Minibinder substitutions against a lipocalin-like protein

The target is a lipocalin-like protein from Flavobacteriaceae.

Target sequence: MKIIVAVITVLLFISCNSNDESTNDDNPNANIVTDLPKDTWKITYFFYDNSDQTNSFSSFSFNFDTNGTVIASNDILSTAGTWSYEDASNDSIDDDGIENDEELILVFSESNLFNDLTDNWHITMATQNKVELFDESSDGTMQFLTFTKE

Starting binder: SANERRLARLQAELARLLQQYLAIEAIIKQARDDRRALVRALGSEKVKQMAKRIKRQLKEQRLIIILKLAFVMQAIADTKELIEAERQQ

Predicted complex (target, then binder):
């Protein structure tokens, strides 16, 4: 009872926001697996190593294949990586899908600038046109990555 | 310089936001553990649904903090570039 009362008390204090049913309750952001392969994507924001590194990727297009391959390419070079989607990292202890962070796992193994995209990215928001990602490093720094359609 | 004073203010704001982030993360973890204890003790479907709703609201608050963190961390990086440019003149 003490634990439940403490959680309820904090939630009452936090739930003093005005956000109510702003989105329908059809789906969480469940279409990322089907939407990524349909289109070509660009990086429109990349914050890494405490700096904005978006411009390093501005010439590249990203094409996701249903087989788990992702190709980053421009007029000069092309490199391959892998991607996968995970709706539970290591929090499969209960069956509440809302408690699990959805992840986009990217791997670019070559020793080049694309290696910096390698991570288990937490999905902050995903729509048909935009995927916003974040990650927290073990030293407490944060990275942000946004893919935008076209 | 004015940019150095702005950097100090932004770093203080970052520290406050990081504390809020860590606090909400701890509350989310506690809510997960409390849901398990509640279900074992009471078994009520209404208890399960209430706990899911509470955790969803906590994750929405975490999102707001993450967005503020992104804004402040970008501003710090920009301000550091301005300070570096001043020093190379």
């Amino acid at each position: 009872m003490k634990i439940i009362v403490a959680v309820i008390t904090v939630l009452l204090f936090i739930s003093c926001n005005s956000n109510d049913e702003s989105t329908n309750d059809d789906n969480p952001n469940a279409n990322i697996v089907t939407d990524l392969p349909k289109d070509t994507w660009k990086i429109t924001y990349f914050f890494y190593d405490n700096s904005d590194q978006t411009n390093s990727f501005s010439s590249f297009s990203f094409n996701f294949d249903t087989n788990g391959t992702v190709i980053a390419s421009n007029d000069i070079l092309s490199t391959a990586g892998t991607w996968s989607y995970e709706d539970a990292s290591n929090d499969s202890i209960d069956d509440d899908g809302i408690e699990n962070d959805e992840e986009l796992i990217l791997v670019f193994s070559e020793s080049n600038l694309f290696n910096d995209l390698t991570d288990n990215w937490h999905i902050t928001m995903a729509t048909q046109n935009k995927v916003e990602l974040f990650d927290e490093s073990s030293d407490g720094t944060m990275q942000f990555l946004t893919f935008t359609k076209e | 310089s004015a940019n150095e004073r702005r950097l100090a203010r932004l770093q203080a704001e970052l520290a406050r936001l990081l504390q809020q982030y860590l606090a909400i993360e701890a509350i989310i973890k506690q809510a997960r553990d409390d849901r398990r204890a509640l279900v074992r003790a009471l078994g009520s479907e209404k208890v399960k649904q209430m706990a899911k709703r509470i955790k969803r609201q906590l994750k929405e608050q975490r999102l707001i903090i993450i967005l503020k963190l992104a804004f402040v961390m970008q501003a710090i990086a920009d301000t550091k570039e301005l300070i570096e440019a001043e020093r190379q003149q």

All structures and binding effects here come from computed models of the complex, not from measurements.

1. Problem: The starting binder is the first template. What does L63R, in its second helix, do? Solution: Computed binding goes up, and this mutant becomes the template. Leu63 rests against target Thr124, while Arg63 reaches both Thr124 and Met125. The longer, more polar side chain may suit this strand better than leucine, though the added contact need not be the cause.

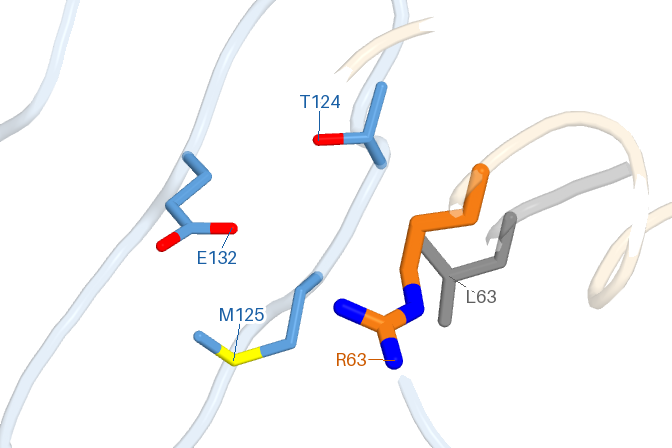
L63R, with the old side chain in gray, the new one in orange, and target Thr124, Met125 and Glu132 in blue. Here and below, any dashes link polar atoms that lie close in one sampled model; only those that persist from model to model count as bonds in the text.

2. Problem: How does K55M, also in helix 2, fare? Solution: The mutant is predicted to bind better and is carried forward. Lys55 hydrogen-bonds to the backbone of target Glu99, whereas Met55 only grazes Ile98 and Glu99. The binder shifts, and its Arg32 picks up a bond to that backbone and a salt bridge to target Asp101, so the benefit may be indirect.

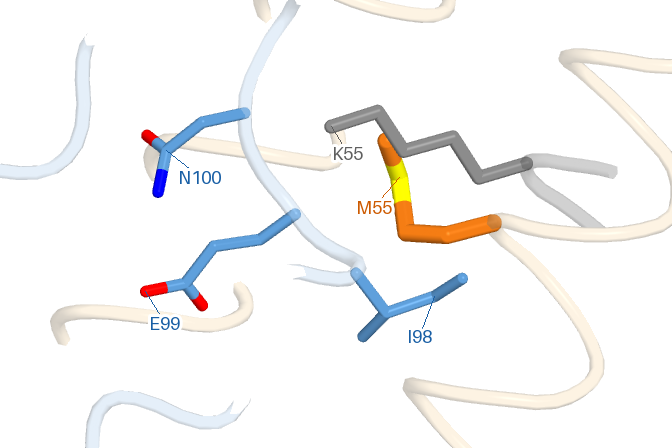
K55M beside target Ile98, Glu99 and Asn100.

3. Problem: What follows from L22Y in helix 1? Solution: Computed binding rises, and Tyr22 joins the template. Leu22 has no stable partner, but the tyrosine lies against target Glu136 and hydrogen-bonds to it. A ring tipped with a hydrogen-bond donor plausibly suits this acidic residue, outweighing the contact between binder Gln30 and target Ile3 that is lost as the pose moves.

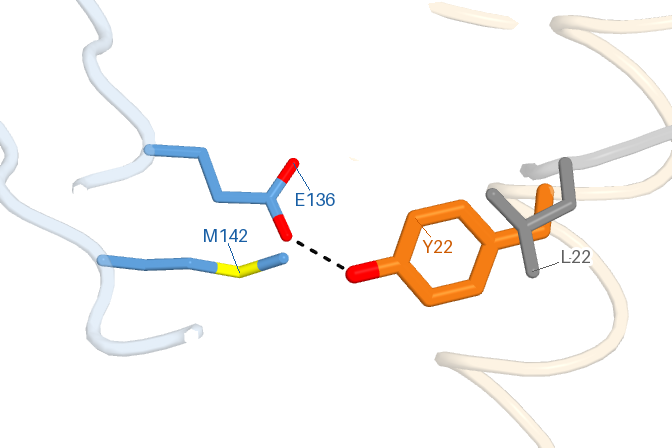
L22Y with target Glu136 and Met142.

4. Problem: Does V39H, in helix 1, change anything? Solution: Predicted binding is about the same, so Val39 stays. Valine touches target Asp94; histidine bonds to that residue's backbone and leans on Asp96. In the shifted pose, binder Arg35 also bonds to the Asp96 backbone. Such bonds to a loop may only repay the cost of displacing water.

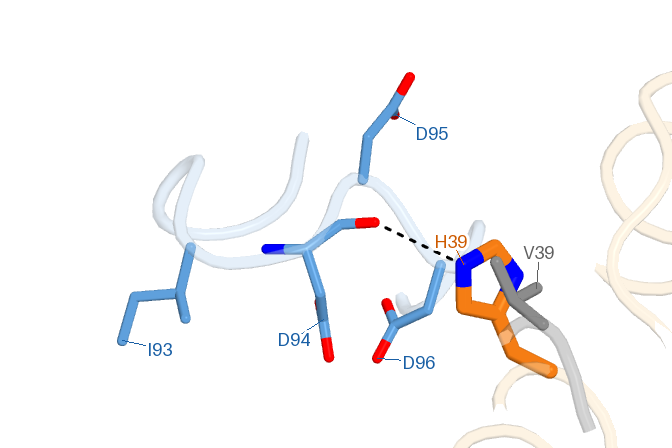
V39H near the target stretch from Ile93 to Asp96.

5. Problem: What happens with R63A in helix 2? Solution: Computed binding holds level, and the template keeps Arg63. In the template, the arginine contacts target Thr124 and Met125 and forms a salt bridge with Glu132, while alanine scarcely reaches Thr124. Those contacts therefore seem dispensable, or are offset as the binder moves to place its Asp34 against target Ile3 and its Lys52 against target Gly97.

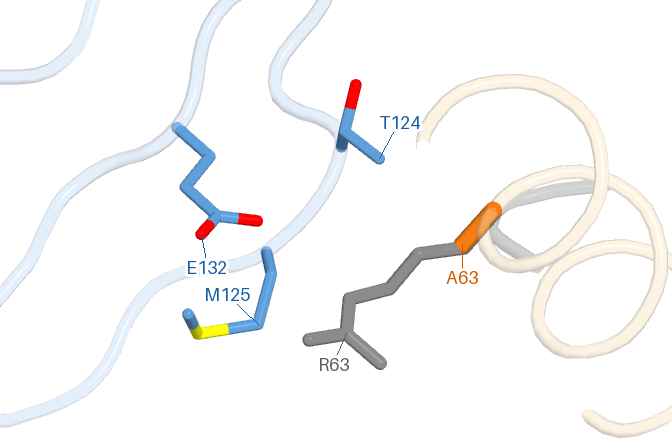
R63A with target Thr124, Met125 and Glu132.

6. Problem: How does R36K, in helix 1, compare with the template? Solution: It makes little difference to predicted binding and is not kept. Arg36 only brushes target Asn90, whereas Lys36, in an altered pose, forms salt bridges with Asp91 and Glu99. Charge pairs on a loop often yield little net energy, which may be the case here.

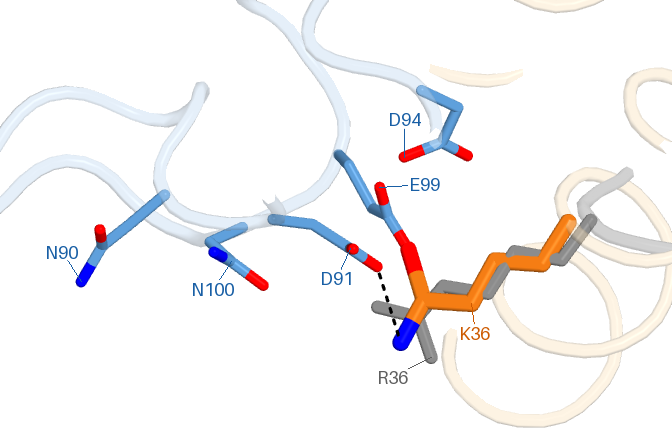
R36K among target Asn90, Asp91, Asp94, Glu99 and Asn100.

7. Problem: What is the effect of L18F in helix 1? Solution: Computed binding goes down, so Leu18 remains. Both side chains sit against target Met142, and the ring finds no additional partner. The binder shifts, perhaps to accommodate the bulk, but the contacts alone do not explain the decline.

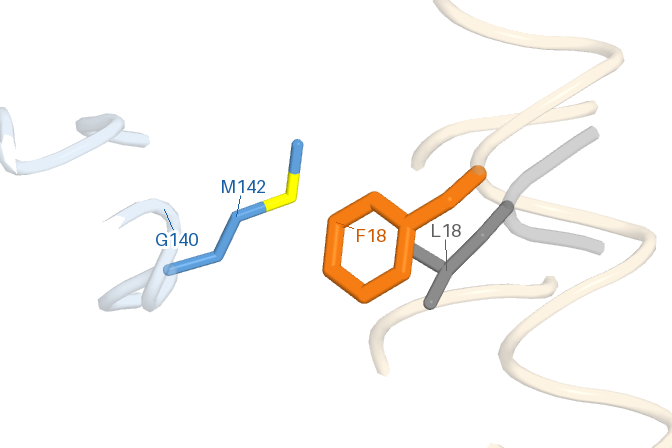
L18F beside target Gly140 and Met142.

8. Problem: How does the complex respond to A70F in helix 2? Solution: This mutant is predicted to bind far worse and is dropped. Ala70 nestles against target Phe144, and Phe70 touches Tyr45 as well. The pose changes, however: despite some new contacts in helix 1, binder Tyr21, Arg63 and Ile66 part from target Met142, Thr124 and Phe144, respectively. The ring probably wedges apart a closely fitting surface.

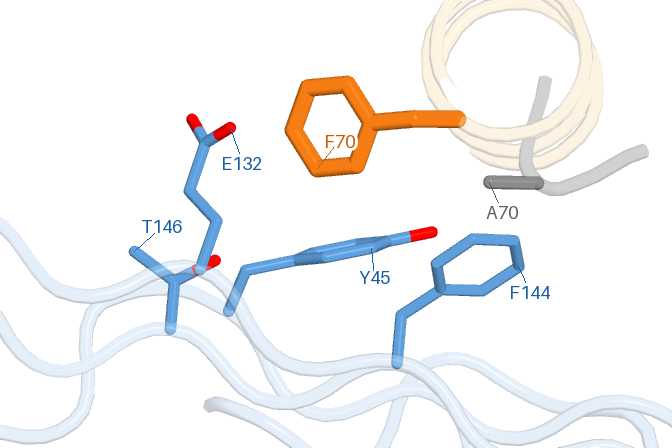
A70F with target Tyr45, Glu132, Phe144 and Thr146.

9. Problem: What do Y22K in helix 1 and R63I in helix 2 do together? Solution: Computed binding falls sharply, and neither is kept. Lys22 loses the tyrosine's hold on target Glu136, although binder Tyr21 takes up that partner. Ile63 retains target Thr124 but gives up Met125 and Glu132. The binder also moves, and its Gln74 no longer bonds to target Tyr45. Since alanine is tolerated at position 63, losing Tyr22 is a plausible cause, but the pair does not isolate it.

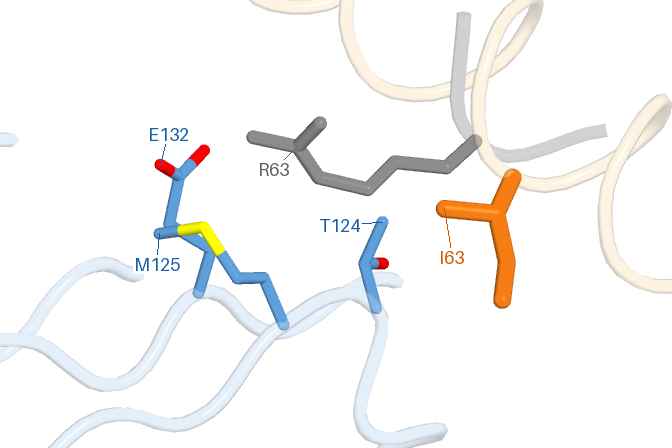
R63I with target Thr124, Met125 and Glu132.

10. Problem: What comes of pairing L18K and R35F, both in helix 1? Solution: The mutant is predicted to bind better, and both substitutions enter the template. Lys18 preserves leucine's contact with target Met142 and adds a hydrogen bond to the Gly140 backbone. Position 35 trades a salt bridge with target Glu99 for nonpolar contact with Ile98. As the pose adjusts, binder Arg36 engages target Asp96 and the Ile98 backbone. Either substitution, or both, could account for the gain.

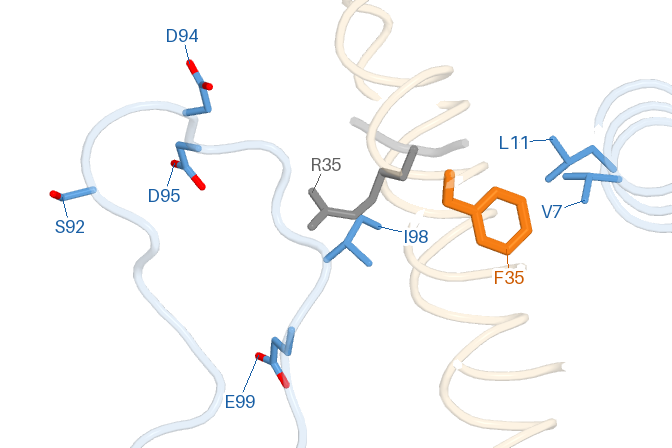
R35F with nearby target residues, including Leu11, Ile98 and Glu99.

11. Problem: Does K46A, in helix 2, matter? Solution: Computed binding is essentially unchanged, and the template stands. Neither lysine nor alanine makes a lasting contact with the target, which fits the result. Binder Gln30 and Ile54 lose touch with target Ile3 and Leu11 at no evident cost.

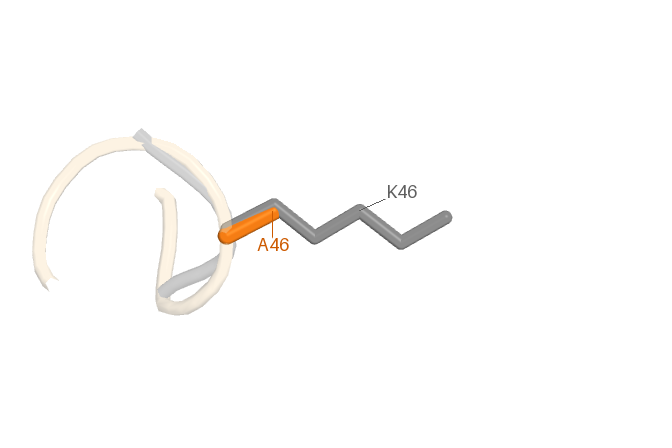
K46A, with the old binder laid onto the new pose and no target residue close enough to draw.

12. Problem: What does K59Q do in helix 2? Solution: The mutant is predicted to bind about as well as the template, which keeps Lys59. A salt bridge to target Asp101 gives way to a faint glutamine contact. Binder Arg32 and Arg62 also pair with Asp101, so the lysine's charge may be redundant.

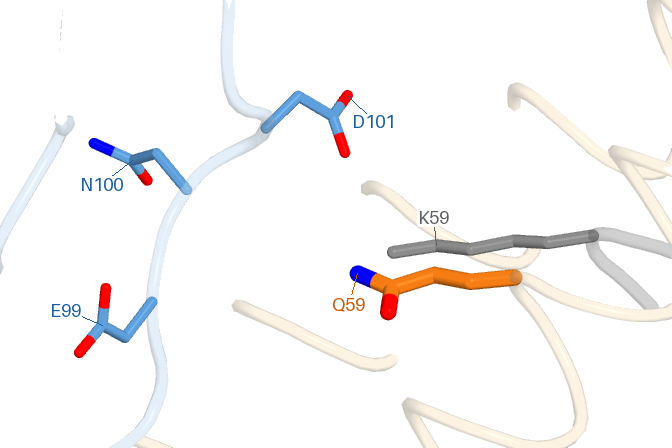
K59Q near target Glu99, Asn100 and Asp101.

13. Problem: How does M50I, in helix 2, turn out? Solution: Computed binding hardly moves, so Met50 stays. Neither side chain engages the target consistently. Elsewhere, contacts with target Ile3 and Leu11 are exchanged for ones with Lys2, Thr9 and Val10, and binder Lys59 loses its salt bridge. The target's N-terminal segment appears to accept several arrangements.

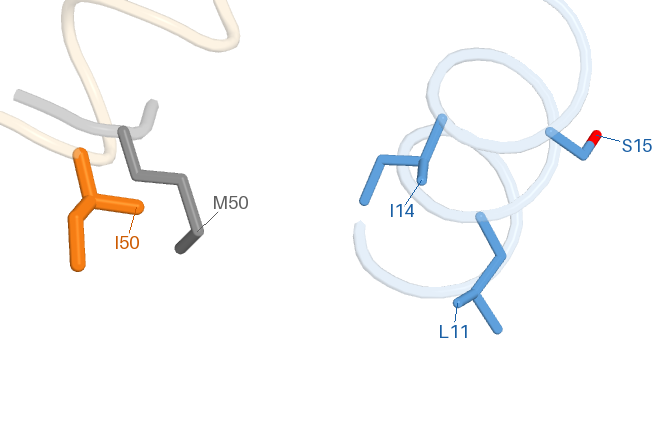
M50I with target Leu11, Ile14 and Ser15.

14. Problem: What results from F35L in helix 1 plus Q74N in helix 2? Solution: Predicted binding stays level, and neither is adopted. Leu35 only skims target Ile98, against which Phe35 rests. Asn74 keeps glutamine's hydrogen bond to target Tyr45 and touches Phe47 in place of Asp52. Binder Ala51 now meets Ile98, perhaps making up for the missing ring.

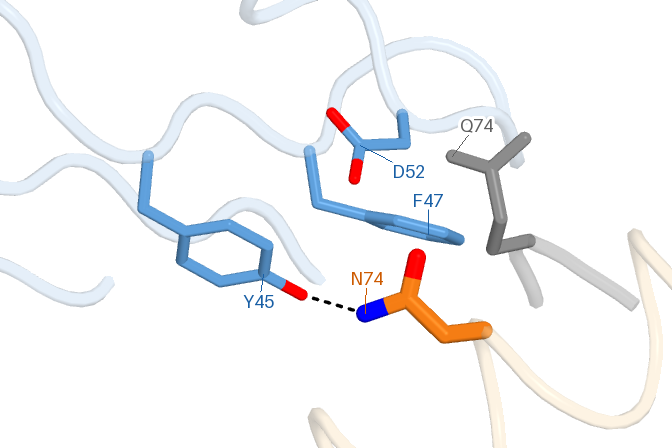
Q74N beside target Tyr45, Phe47 and Asp52.

15. Problem: Where does I66W, in helix 2, lead? Solution: Computed binding drops steeply, and Ile66 is retained. Isoleucine fits among target Thr124, Phe134 and Phe144; tryptophan keeps the first two but swaps Phe144 for His122. The binder shifts and also loses contacts with target Ile3 and Leu11. The indole is probably too large for this site on the strands.

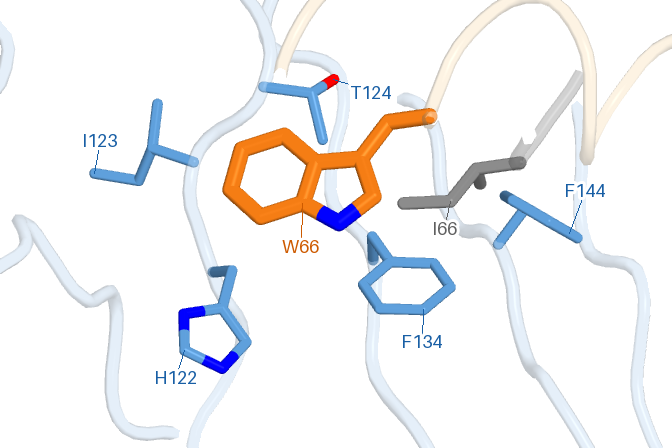
I66W among target His122, Ile123, Thr124, Phe134 and Phe144.

16. Problem: What if D33K in helix 1 accompanies Q74N in helix 2? Solution: There is no appreciable change in computed binding, and the template is left as it is. Position 33 has no steady partner with either charge. Asn74 again holds the bond to target Tyr45 and exchanges Asp52 for Phe47, suggesting that either amide serves, although Q74N is never tested alone.

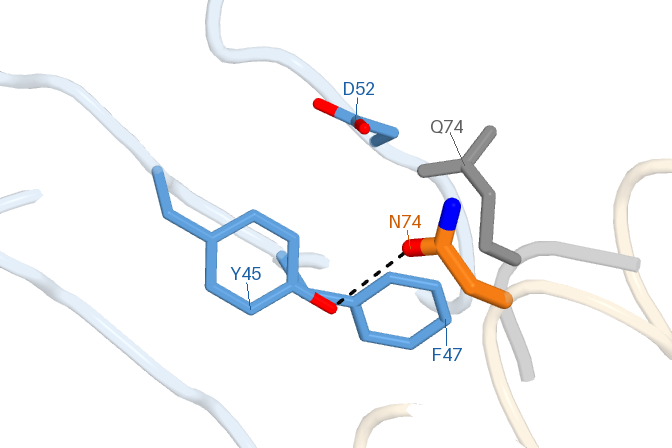
Q74N with target Tyr45, Phe47 and Asp52.

The best design carries L18K, L22Y, R35F, K55M and L63R, and is predicted to bind far better than the starting binder, with a confidently modelled interface.

Final binder: SANERRLARLQAELARLKQQYYAIEAIIKQARDDFRALVRALGSEKVKQMAKRIMRQLKEQRRIIILKLAFVMQAIADTKELIEAERQQ

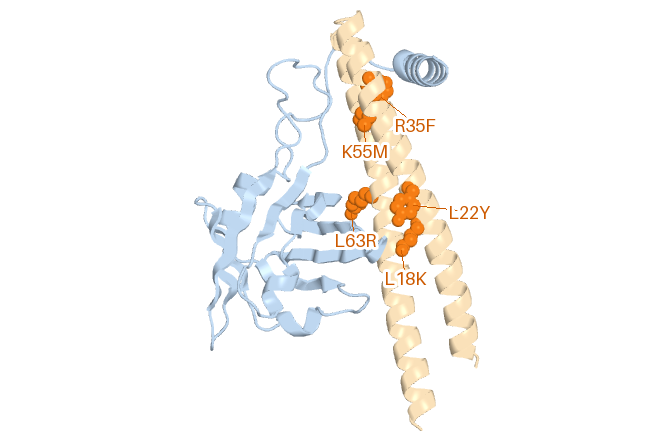
The whole final complex, with the target in pale blue, the binder in pale orange and side chains that differ from the start as orange spheres.

The predictions favor a closely fitting nonpolar face on helix 2, where binder Ile66, Leu69, Ala70, Met73 and Ala77 cover target Phe47, Phe134, Met142 and Phe144. Beside it, an amide at position 74 bonds to target Tyr45, and position 63 does better with arginine than leucine, although alanine also serves. On helix 1, they favor tyrosine at position 22 facing target Glu136, and the combination of Lys18, reaching the target's Gly140 backbone, with a nonpolar residue at 35 near target Ile98.

The target's acidic loop is met by binder Arg32, Arg36, Arg40 and Arg62, yet methionine is preferred to lysine at 55, and adding or removing individual charge pairs there changes predicted binding little. The substitutions to avoid are bulky aromatics at 66 and 70, phenylalanine at 18, and Y22K together with R63I.